# Variants of a minibinder against soluble cytochrome b562

The target was soluble cytochrome b562 from Enterobacterales.

Target sequence: MKDKNIDSFKKDLSSFKQSAQEAQRTSVTGNDKATFDSGMKQLLDEVNVVEATAEQKGLAPAQQEAKKLRDIMAQFHTKLGV

Starting binder sequence: SNMPLALARLLFKFARADMSEESEEYVRSALKRMIRKNAGDPERKRKLEEKLKEFEEFAEAVRN

Backbone model:
Amino acid sequence: MKDKNIDSFKKDLSSFKQSAQEAQRTSVTGNDKATFDSGMKQLLDEVNVVEATAEQKGLAPAQQEAKKLRDIMAQFHTKLGV
Amino acid sequence: SNMPLALARLLFKFARADMSEESEEYVRSALKRMIRKNAGDPERKRKLEEKLKEFEEFAEAVRN
């Protein structure tokens, strides 16, 4: 948190994106697959929006946009029951 | 399927990117919930507990 700057934010966001892509390749079977795949797509789409916001508007607007990632993850966990 | 572990990893990476107090509490609560829901799988529960411990150490380090 301390000394967070746009370069550190972009690195952390890229790491999150990479982890989401790896999770997307996780073999999920049964009734949860469609929900998991849809949630991962939503999450990655929003990561791309956050990345664009950081590039176009800077750190503070990007951090504000990143709060939507929290909302998506919460909805996603609720649907998956985990 | 290791879906719970993949999601726990994502929660930690999310908190790293957004280190607000709100996000810290969200991630802590979510990890505790996942541990509870996976109590029937001791190996997965143990790995999730390890992840929660890593998260608590990370959160303390960030605050200091």
């Amino acid at each position: 948190m301390k000394d967070k700057n746009i370069d550190s934010f972009k690195k952390d966001l890229s790491s999150f994106k990479q982890s989401a892509q790896e999770a997307q390749r996780t073999s999920v079977t049964g009734n949860d697959k469609a929900t998991f795949d849809s949630g991962m797509k939503q999450l990655l789409d929003e990561v791309n929006v956050v990345e664009a916001t950081a590039e176009q508007k800077g750190l503070a607007p990007a951090q504000q946009e990143a709060k939507k990632l929290r909302d998506i993850m919460a909805q996603f966990h609720t649907k998956l029951g985990v | 399927s290791n879906m719970p572990l993949a999601l726990a990893r994502l929660l930690f990476k999310f908190a790293r990117a957004d280190m607000s107090e709100e996000s810290e509490e969200y991630v802590r609560s979510a990890l505790k919930r996942m541990i509870r829901k996976n109590a029937g799988d001791p190996e997965r529960k143990r790995k999730l507990e390890e992840k929660l411990k890593e998260f608590e150490e990370f959160a303390e380090a960030v605050r200091n």

All structures and binding outcomes came from computational predictions of each variant's interface, and none was measured.

## p.Leu10Ile and p.Glu22Asn

Binder Leu10, in helix 1, lay against target Phe16, Ser19, Ala20 and Met40, while binder Glu22, in helix 2, formed a salt bridge with target Arg70. The two changes were predicted to be tolerated, and the starting design was kept. Ile10 exchanged target Ser19 for Ala23. Asn22 only grazed target Arg70, which also lost its hydrogen bond with binder Ser23, at no apparent net cost.

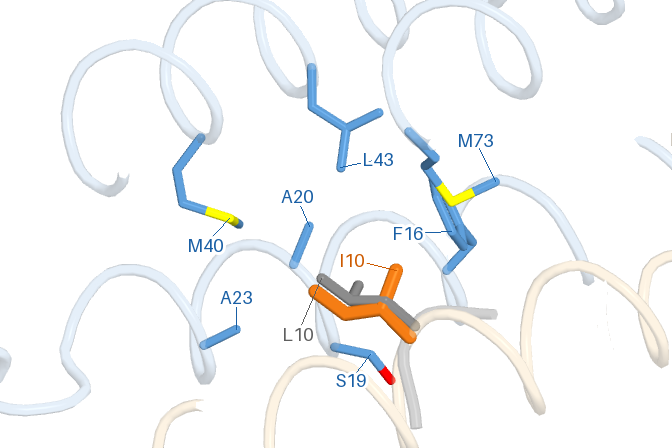
Binder p.Leu10Ile near target Phe16, Ala20, Ala23 and Met40, with the old side chain gray, the new one orange and target residues blue. Each close-up shows one of several predicted models, with close polar atoms joined by dashes; the text follows the consensus of the predictions, so the two can differ.

## p.Ala17Leu and p.Tyr26Phe

In helix 1, binder Ala17 touched target Asp12. In helix 2, binder Tyr26 rested on target Arg70, Met73 and Ala74, hydrogen bonding to the Ala74 backbone. Predicted affinity rose sharply, and both changes were carried forward.

Leu17 reached target Phe9, Asp12, Leu13 and Phe16, and Phe26 kept the ring's packing without the hydrogen bond. Binder Asp18 also gained a salt bridge to target Lys67. Burial of more nonpolar surface by leucine was a plausible cause, although neither change was tried alone.

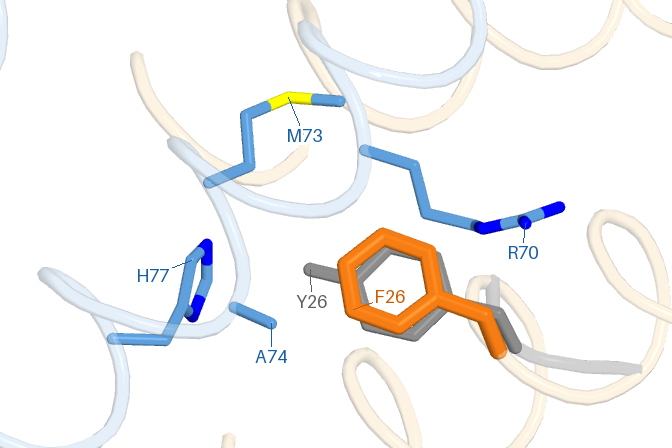
Binder p.Tyr26Phe beside target Arg70, Met73, Ala74 and His77.

## p.Met3Ala and p.Asn64Tyr

Binder Met3, early in helix 1, nestled against target Val28, Phe36 and Leu80, whereas the binder's terminal Asn64 had no stable contact. This variant was a poorer predicted binder than the best design so far. Ala3 retained only Phe36, Tyr64 found no partner, and binder Leu7 lost target His77. Alanine was probably too short to span this hydrophobic patch.

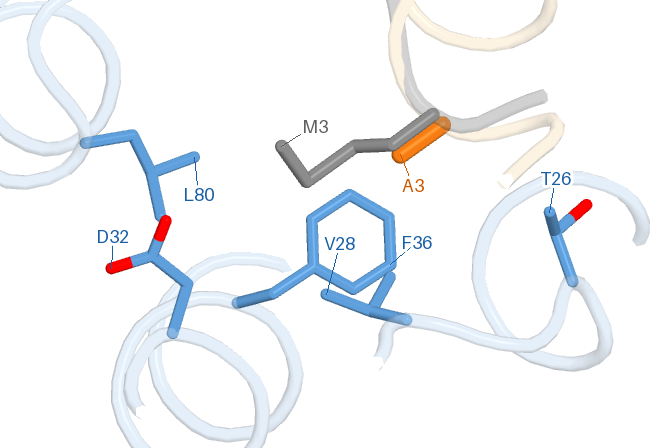
Binder p.Met3Ala with target Val28, Phe36 and Leu80.

## p.Arg9Ile and p.Arg16Glu

On binder helix 1, Arg9 brushed target Ser19, and Arg16 made a backbone hydrogen bond to target Lys4 and a salt bridge to target Asp12. Predicted affinity held about level, and neither change was kept. Ile9 still brushed Ser19. Glu16 preserved the backbone bond but not the salt bridge, which therefore seemed dispensable.

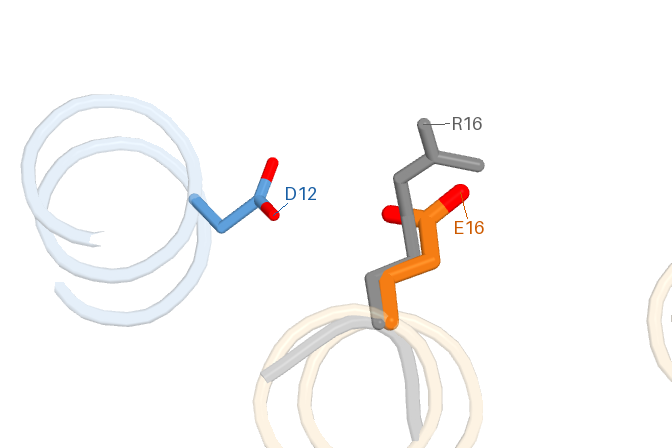
Binder p.Arg16Glu next to target Asp12.

## p.Met3Ile and p.Lys13Ala

Binder Met3 contacted target Val28, Phe36 and Leu80. Further along helix 1, binder Lys13 lay across target Ser15 and Phe16, hydrogen bonding to the serine. Together the changes were predicted to be damaging. Ile3 touched only Phe36, Ala13 touched only Phe16, and binder Leu11 lost target His77. Reduced reach at either position could have been responsible.

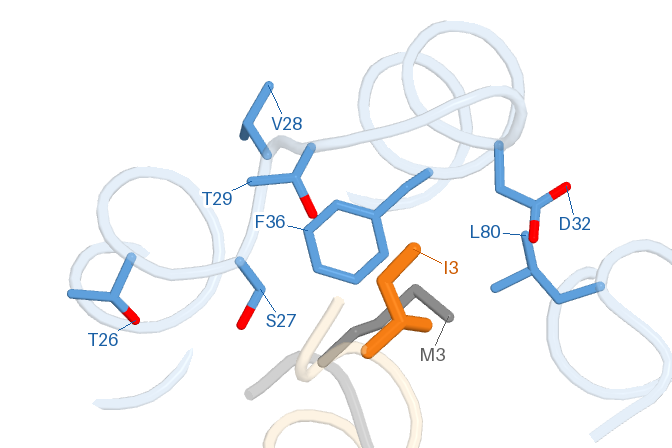
Binder p.Met3Ile near target Val28, Phe36 and Leu80.

## p.Leu10Val and p.Met19Pro

Binder Leu10 sat against target Phe16, Ser19, Ala20 and Met40, and binder Met19, in the loop after helix 1, skimmed target Lys4. The variant was a better predicted binder and became the best design so far. Val10 kept just Phe16 and Ser19, while Pro19 lightly touched target Met1 and Lys4. These contacts did not explain the gain, though proline may have stiffened the loop.

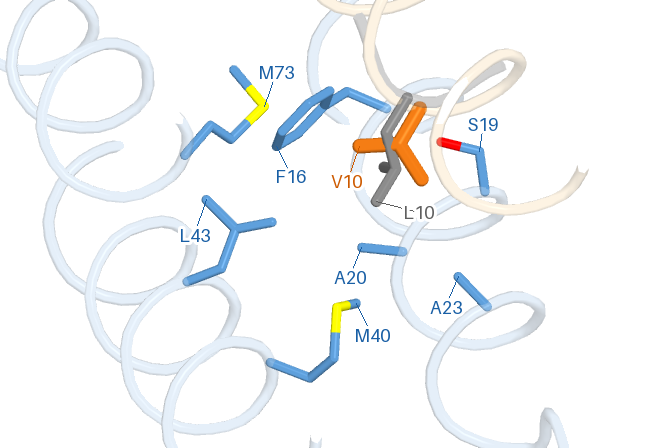
Binder p.Leu10Val with target Phe16, Ser19, Ala20 and Met40.

## p.Leu17Ala and p.Asp18Asn

Binder Leu17 packed against target Phe9, Asp12 and Leu13, and its loop neighbor Asp18 formed salt bridges with target Lys67 and Arg70. Predicted affinity fell steeply. The binder could not be placed reliably, so its new contacts were unknown. Removing a hydrophobic anchor, a complementary charge or both may have undone the interface.

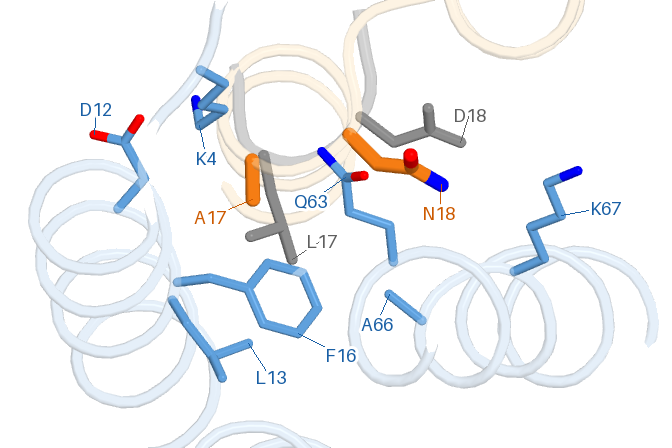
Binder p.Leu17Ala and p.Asp18Asn with target Asp12, Leu13, Phe16 and Lys67.

## p.Glu22Tyr

Binder Glu22 paired its negative charge with target Arg70. Tyrosine here was predicted to be severely damaging. It made only glancing contact with Arg70, binder Ser23 lost its hydrogen bond to that arginine, and binder Leu11 lost target His77. The earlier Asn22 variant had shed the same polar bonds without a net penalty, so the ring's bulk was the likelier problem.

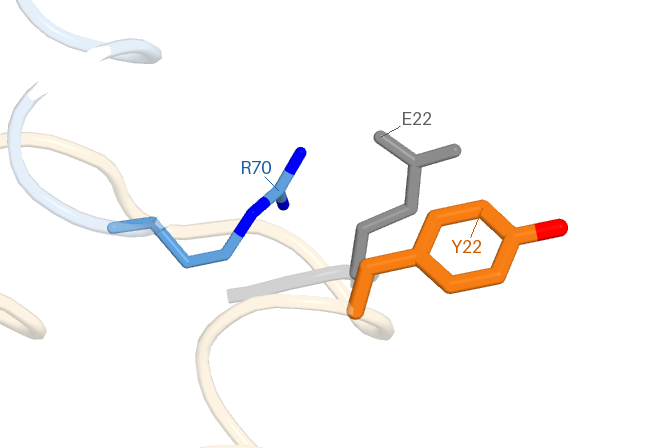
Binder p.Glu22Tyr beside target Arg70.

## p.Lys13Ile

Binder Lys13 leaned on target Ser15 and Phe16 and hydrogen bonded to Ser15. Isoleucine made a poorer predicted binder. It still touched both residues, and binder Arg16 gained a salt bridge to target Asp12, but the hydrogen bond was gone. As alanine had also lacked that bond, lysine's polar tip probably mattered.

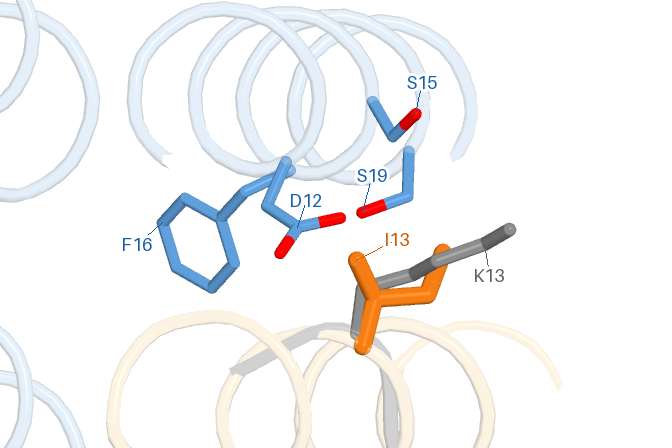
Binder p.Lys13Ile near target Asp12, Ser15, Phe16 and Ser19.

## p.Met3Leu and p.Val10Thr

Binder Met3 covered target Val28, Phe36 and Leu80, and binder Val10 met target Phe16 and Ser19. With both replaced, predicted affinity fell. Leu3 traded target Leu80 for Thr26, and binder Leu7 lost target Phe36. Thr10 touched target Phe16 and Ala20 and hydrogen bonded to the Ser19 backbone. The cost may have come from losing Leu80 or from placing a hydroxyl in largely nonpolar surroundings.

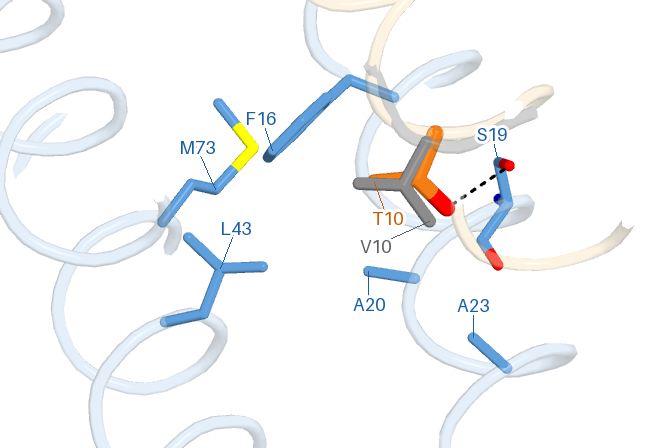
Binder p.Val10Thr with target Phe16, Ser19 and Ala20.

## p.Leu17Glu and p.Lys37Tyr

Binder Leu17 rested on target Phe9, Asp12 and Leu13, and binder Lys37, in helix 2, touched target Gly81. The result was a far poorer predicted binder, with no dependable model of the complex. Glutamate would plausibly suit neither the nonpolar patch nor the like charge of Asp12, although a contribution from Tyr37 could not be excluded.

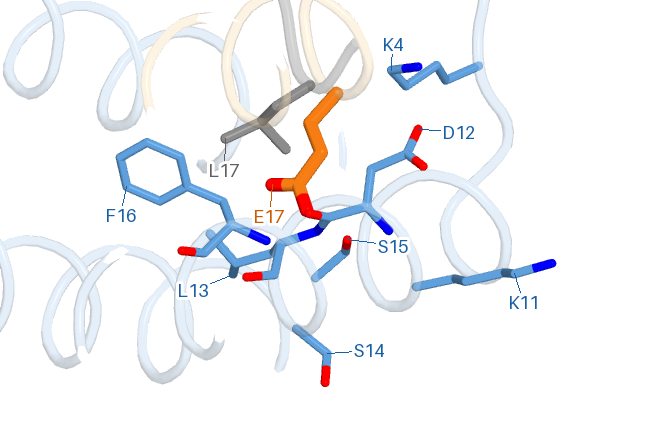
Binder p.Leu17Glu, laid onto the earlier design's pose, near target Asp12, Leu13 and Phe16.

## p.Arg16Lys

Binder Arg16 was linked to target Lys4 by a backbone hydrogen bond. Lysine was predicted to be tolerated but was not adopted. The bond persisted, and binder Leu17 picked up target Phe16. Together with the earlier glutamate, this suggested that the side chain here mattered little.

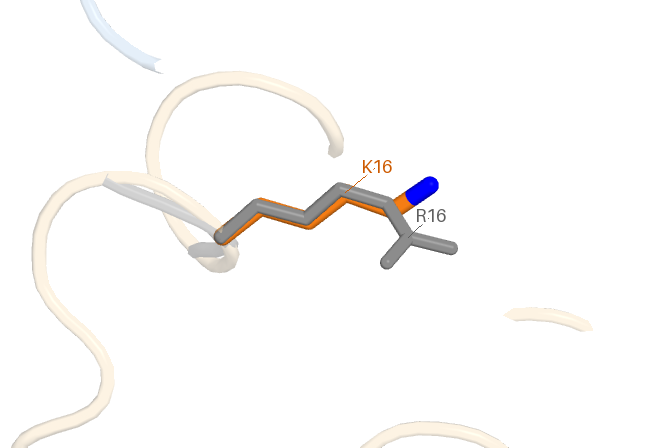
Binder p.Arg16Lys, with no target residue close enough to draw.

## p.Asn2Trp and p.Glu22Asp

Asn2, in the binder's opening loop, grazed target Thr26, and binder Glu22 held its salt bridge to target Arg70. The pair of changes was predicted to be damaging. Trp2 made no lasting contact, Asp22 scarcely reached Arg70, and binder Asp18 lost its own bridge to that arginine. Weaker pairing with Arg70 was an uncertain explanation, given the tolerated Asn22 variant, and tryptophan may have contributed.

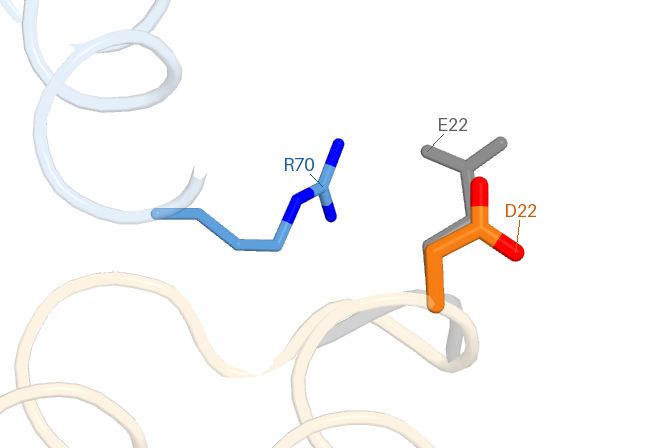
Binder p.Glu22Asp next to target Arg70.

## p.Glu24Gln

Binder Glu24, in helix 2, had no consistent contact with the target. Predicted affinity rose with glutamine, making this the best design so far. Gln24 likewise had no steady partner, and binder Asp18 lost its salt bridge to target Arg70. The contacts did not account for the gain; removing a negative charge may have acted indirectly.

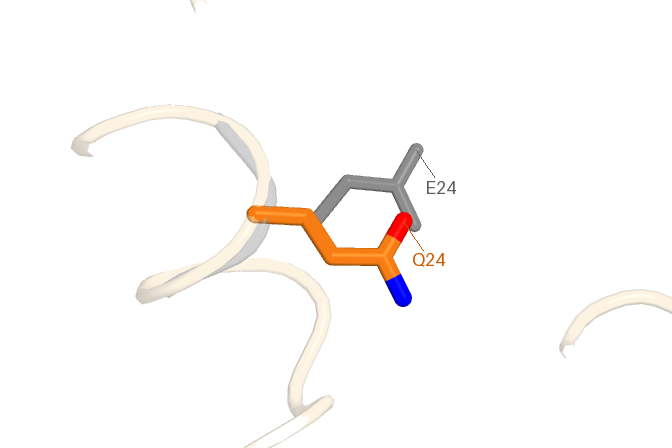
Binder p.Glu24Gln, with no target residue near enough to show.

## p.Leu7Gly

Binder Leu7, in helix 1, sat among the rings of target Phe36, Phe76 and His77. The glycine variant was a poorer predicted binder. Gly7 made no stable contact, and binder Met3 lost target Leu80. Removing the side chain probably left a gap and may also have loosened the helix.

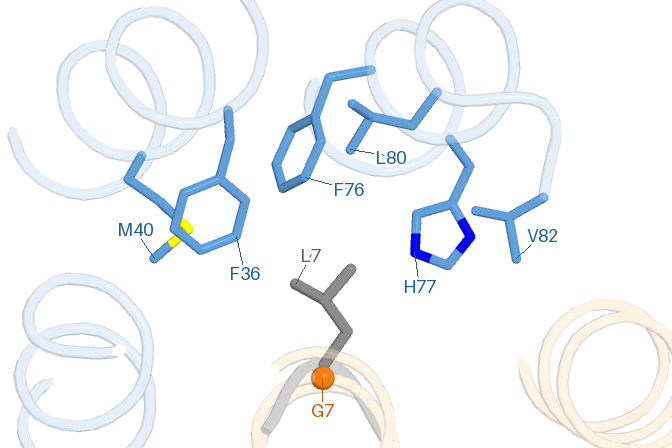
Binder p.Leu7Gly with target Phe36, Phe76, His77 and Leu80.

## p.Arg9Gln and p.Val62Ile

Binder Arg9 skimmed target Ser19 and Glu22, while binder Val62, in helix 3, touched target Met1. Predicted affinity was essentially unchanged, so the best design so far stood. Gln9 still skimmed Ser19, Ile62 lost Met1, and binder Leu17 gained target Phe16. Both changed positions appeared peripheral.

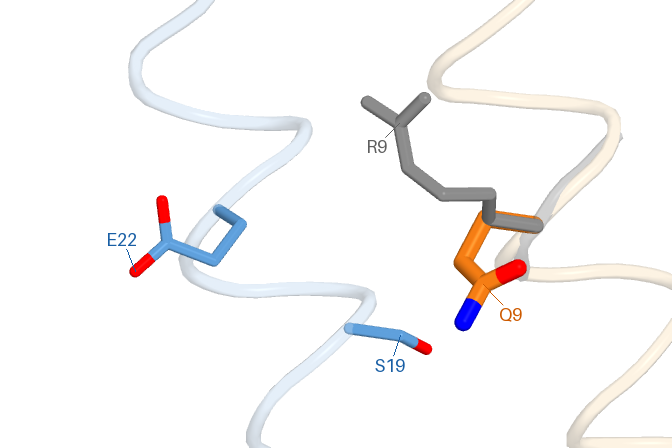
Binder p.Arg9Gln near target Ser19 and Glu22.

## p.Ala6Trp

Binder Ala6, in helix 1, sat against target Ala23. With tryptophan, predicted affinity fell a long way. Trp6 contacted target Glu22, Ala23 and Thr26, hydrogen bonding to the last, and binder Met34 gained target His77. However, binder Leu7 lost target Phe36 and His77, suggesting that the large ring displaced more valuable packing than it added.

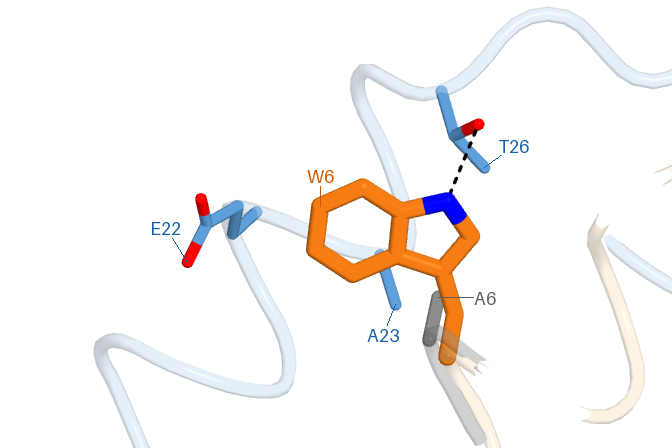
Binder p.Ala6Trp beside target Glu22, Ala23 and Thr26.

## p.Asp18Glu

Binder loop residue Asp18 formed a salt bridge with target Lys67. The longer acid was predicted to be tolerated and was not carried forward. Glu18 lay against Lys67 and bridged to target Arg70 instead, while binder Leu17 gained target Phe16. One charge pair apparently substituted for the other.

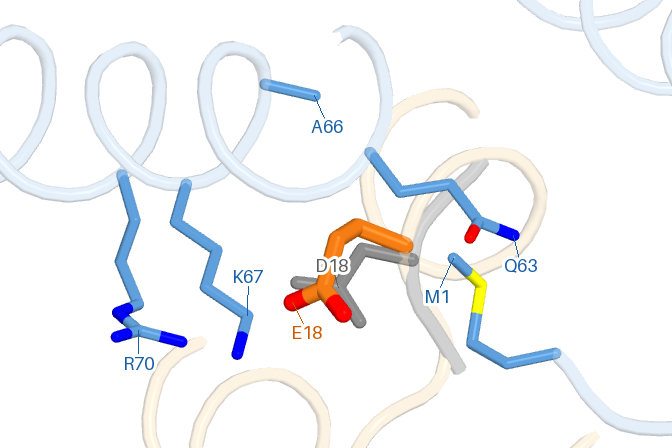
Binder p.Asp18Glu with target Ala66, Lys67 and Arg70.

## The design with p.Leu10Val, p.Ala17Leu, p.Met19Pro, p.Glu24Gln and p.Tyr26Phe

The best design overall combined these changes. It was a far better predicted binder than the start and had a confidently modelled interface.

Final binder sequence: SNMPLALARVLFKFARLDPSEESQEFVRSALKRMIRKNAGDPERKRKLEEKLKEFEEFAEAVRN

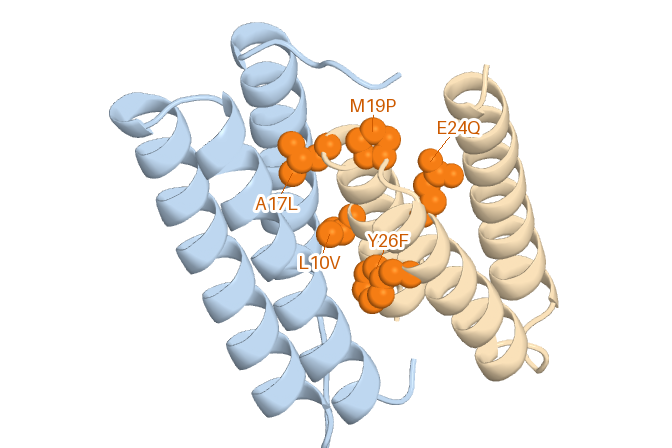
The whole final complex, with the target pale blue, the binder pale orange and side chains that differ from the start as orange spheres.

The predictions favored a hydrophobic face along binder helix 1. At one end, this meant a long Met3 reaching target Val28, Phe36 and Leu80, with Leu7 against the target's aromatic rings. At the other, it meant Leu17 on target Phe9 and Leu13. Between them, the binder fared best with a small Ala6, an aliphatic residue such as Val10, and Lys13 hydrogen bonding to target Ser15. Binder Leu11, on target His77, and binder Phe14, on target Phe16, Leu69, Arg70 and Met73, completed this face but were never varied.

Beyond that helix, the favored binder had an acid at position 18 facing target Lys67 or Arg70, Ser23 bonded to target Arg70, and an aromatic ring at position 26 over target Met73. Binder positions 9, 16 and 62 accepted the alternatives tried.

The predictions argued against bulky rings at binder positions 6 and 22, glycine at 7 and nonpolar residues at 13. On the evidence of paired changes only, they also disfavored shorter side chains at binder position 3 and a small or acidic residue at 17.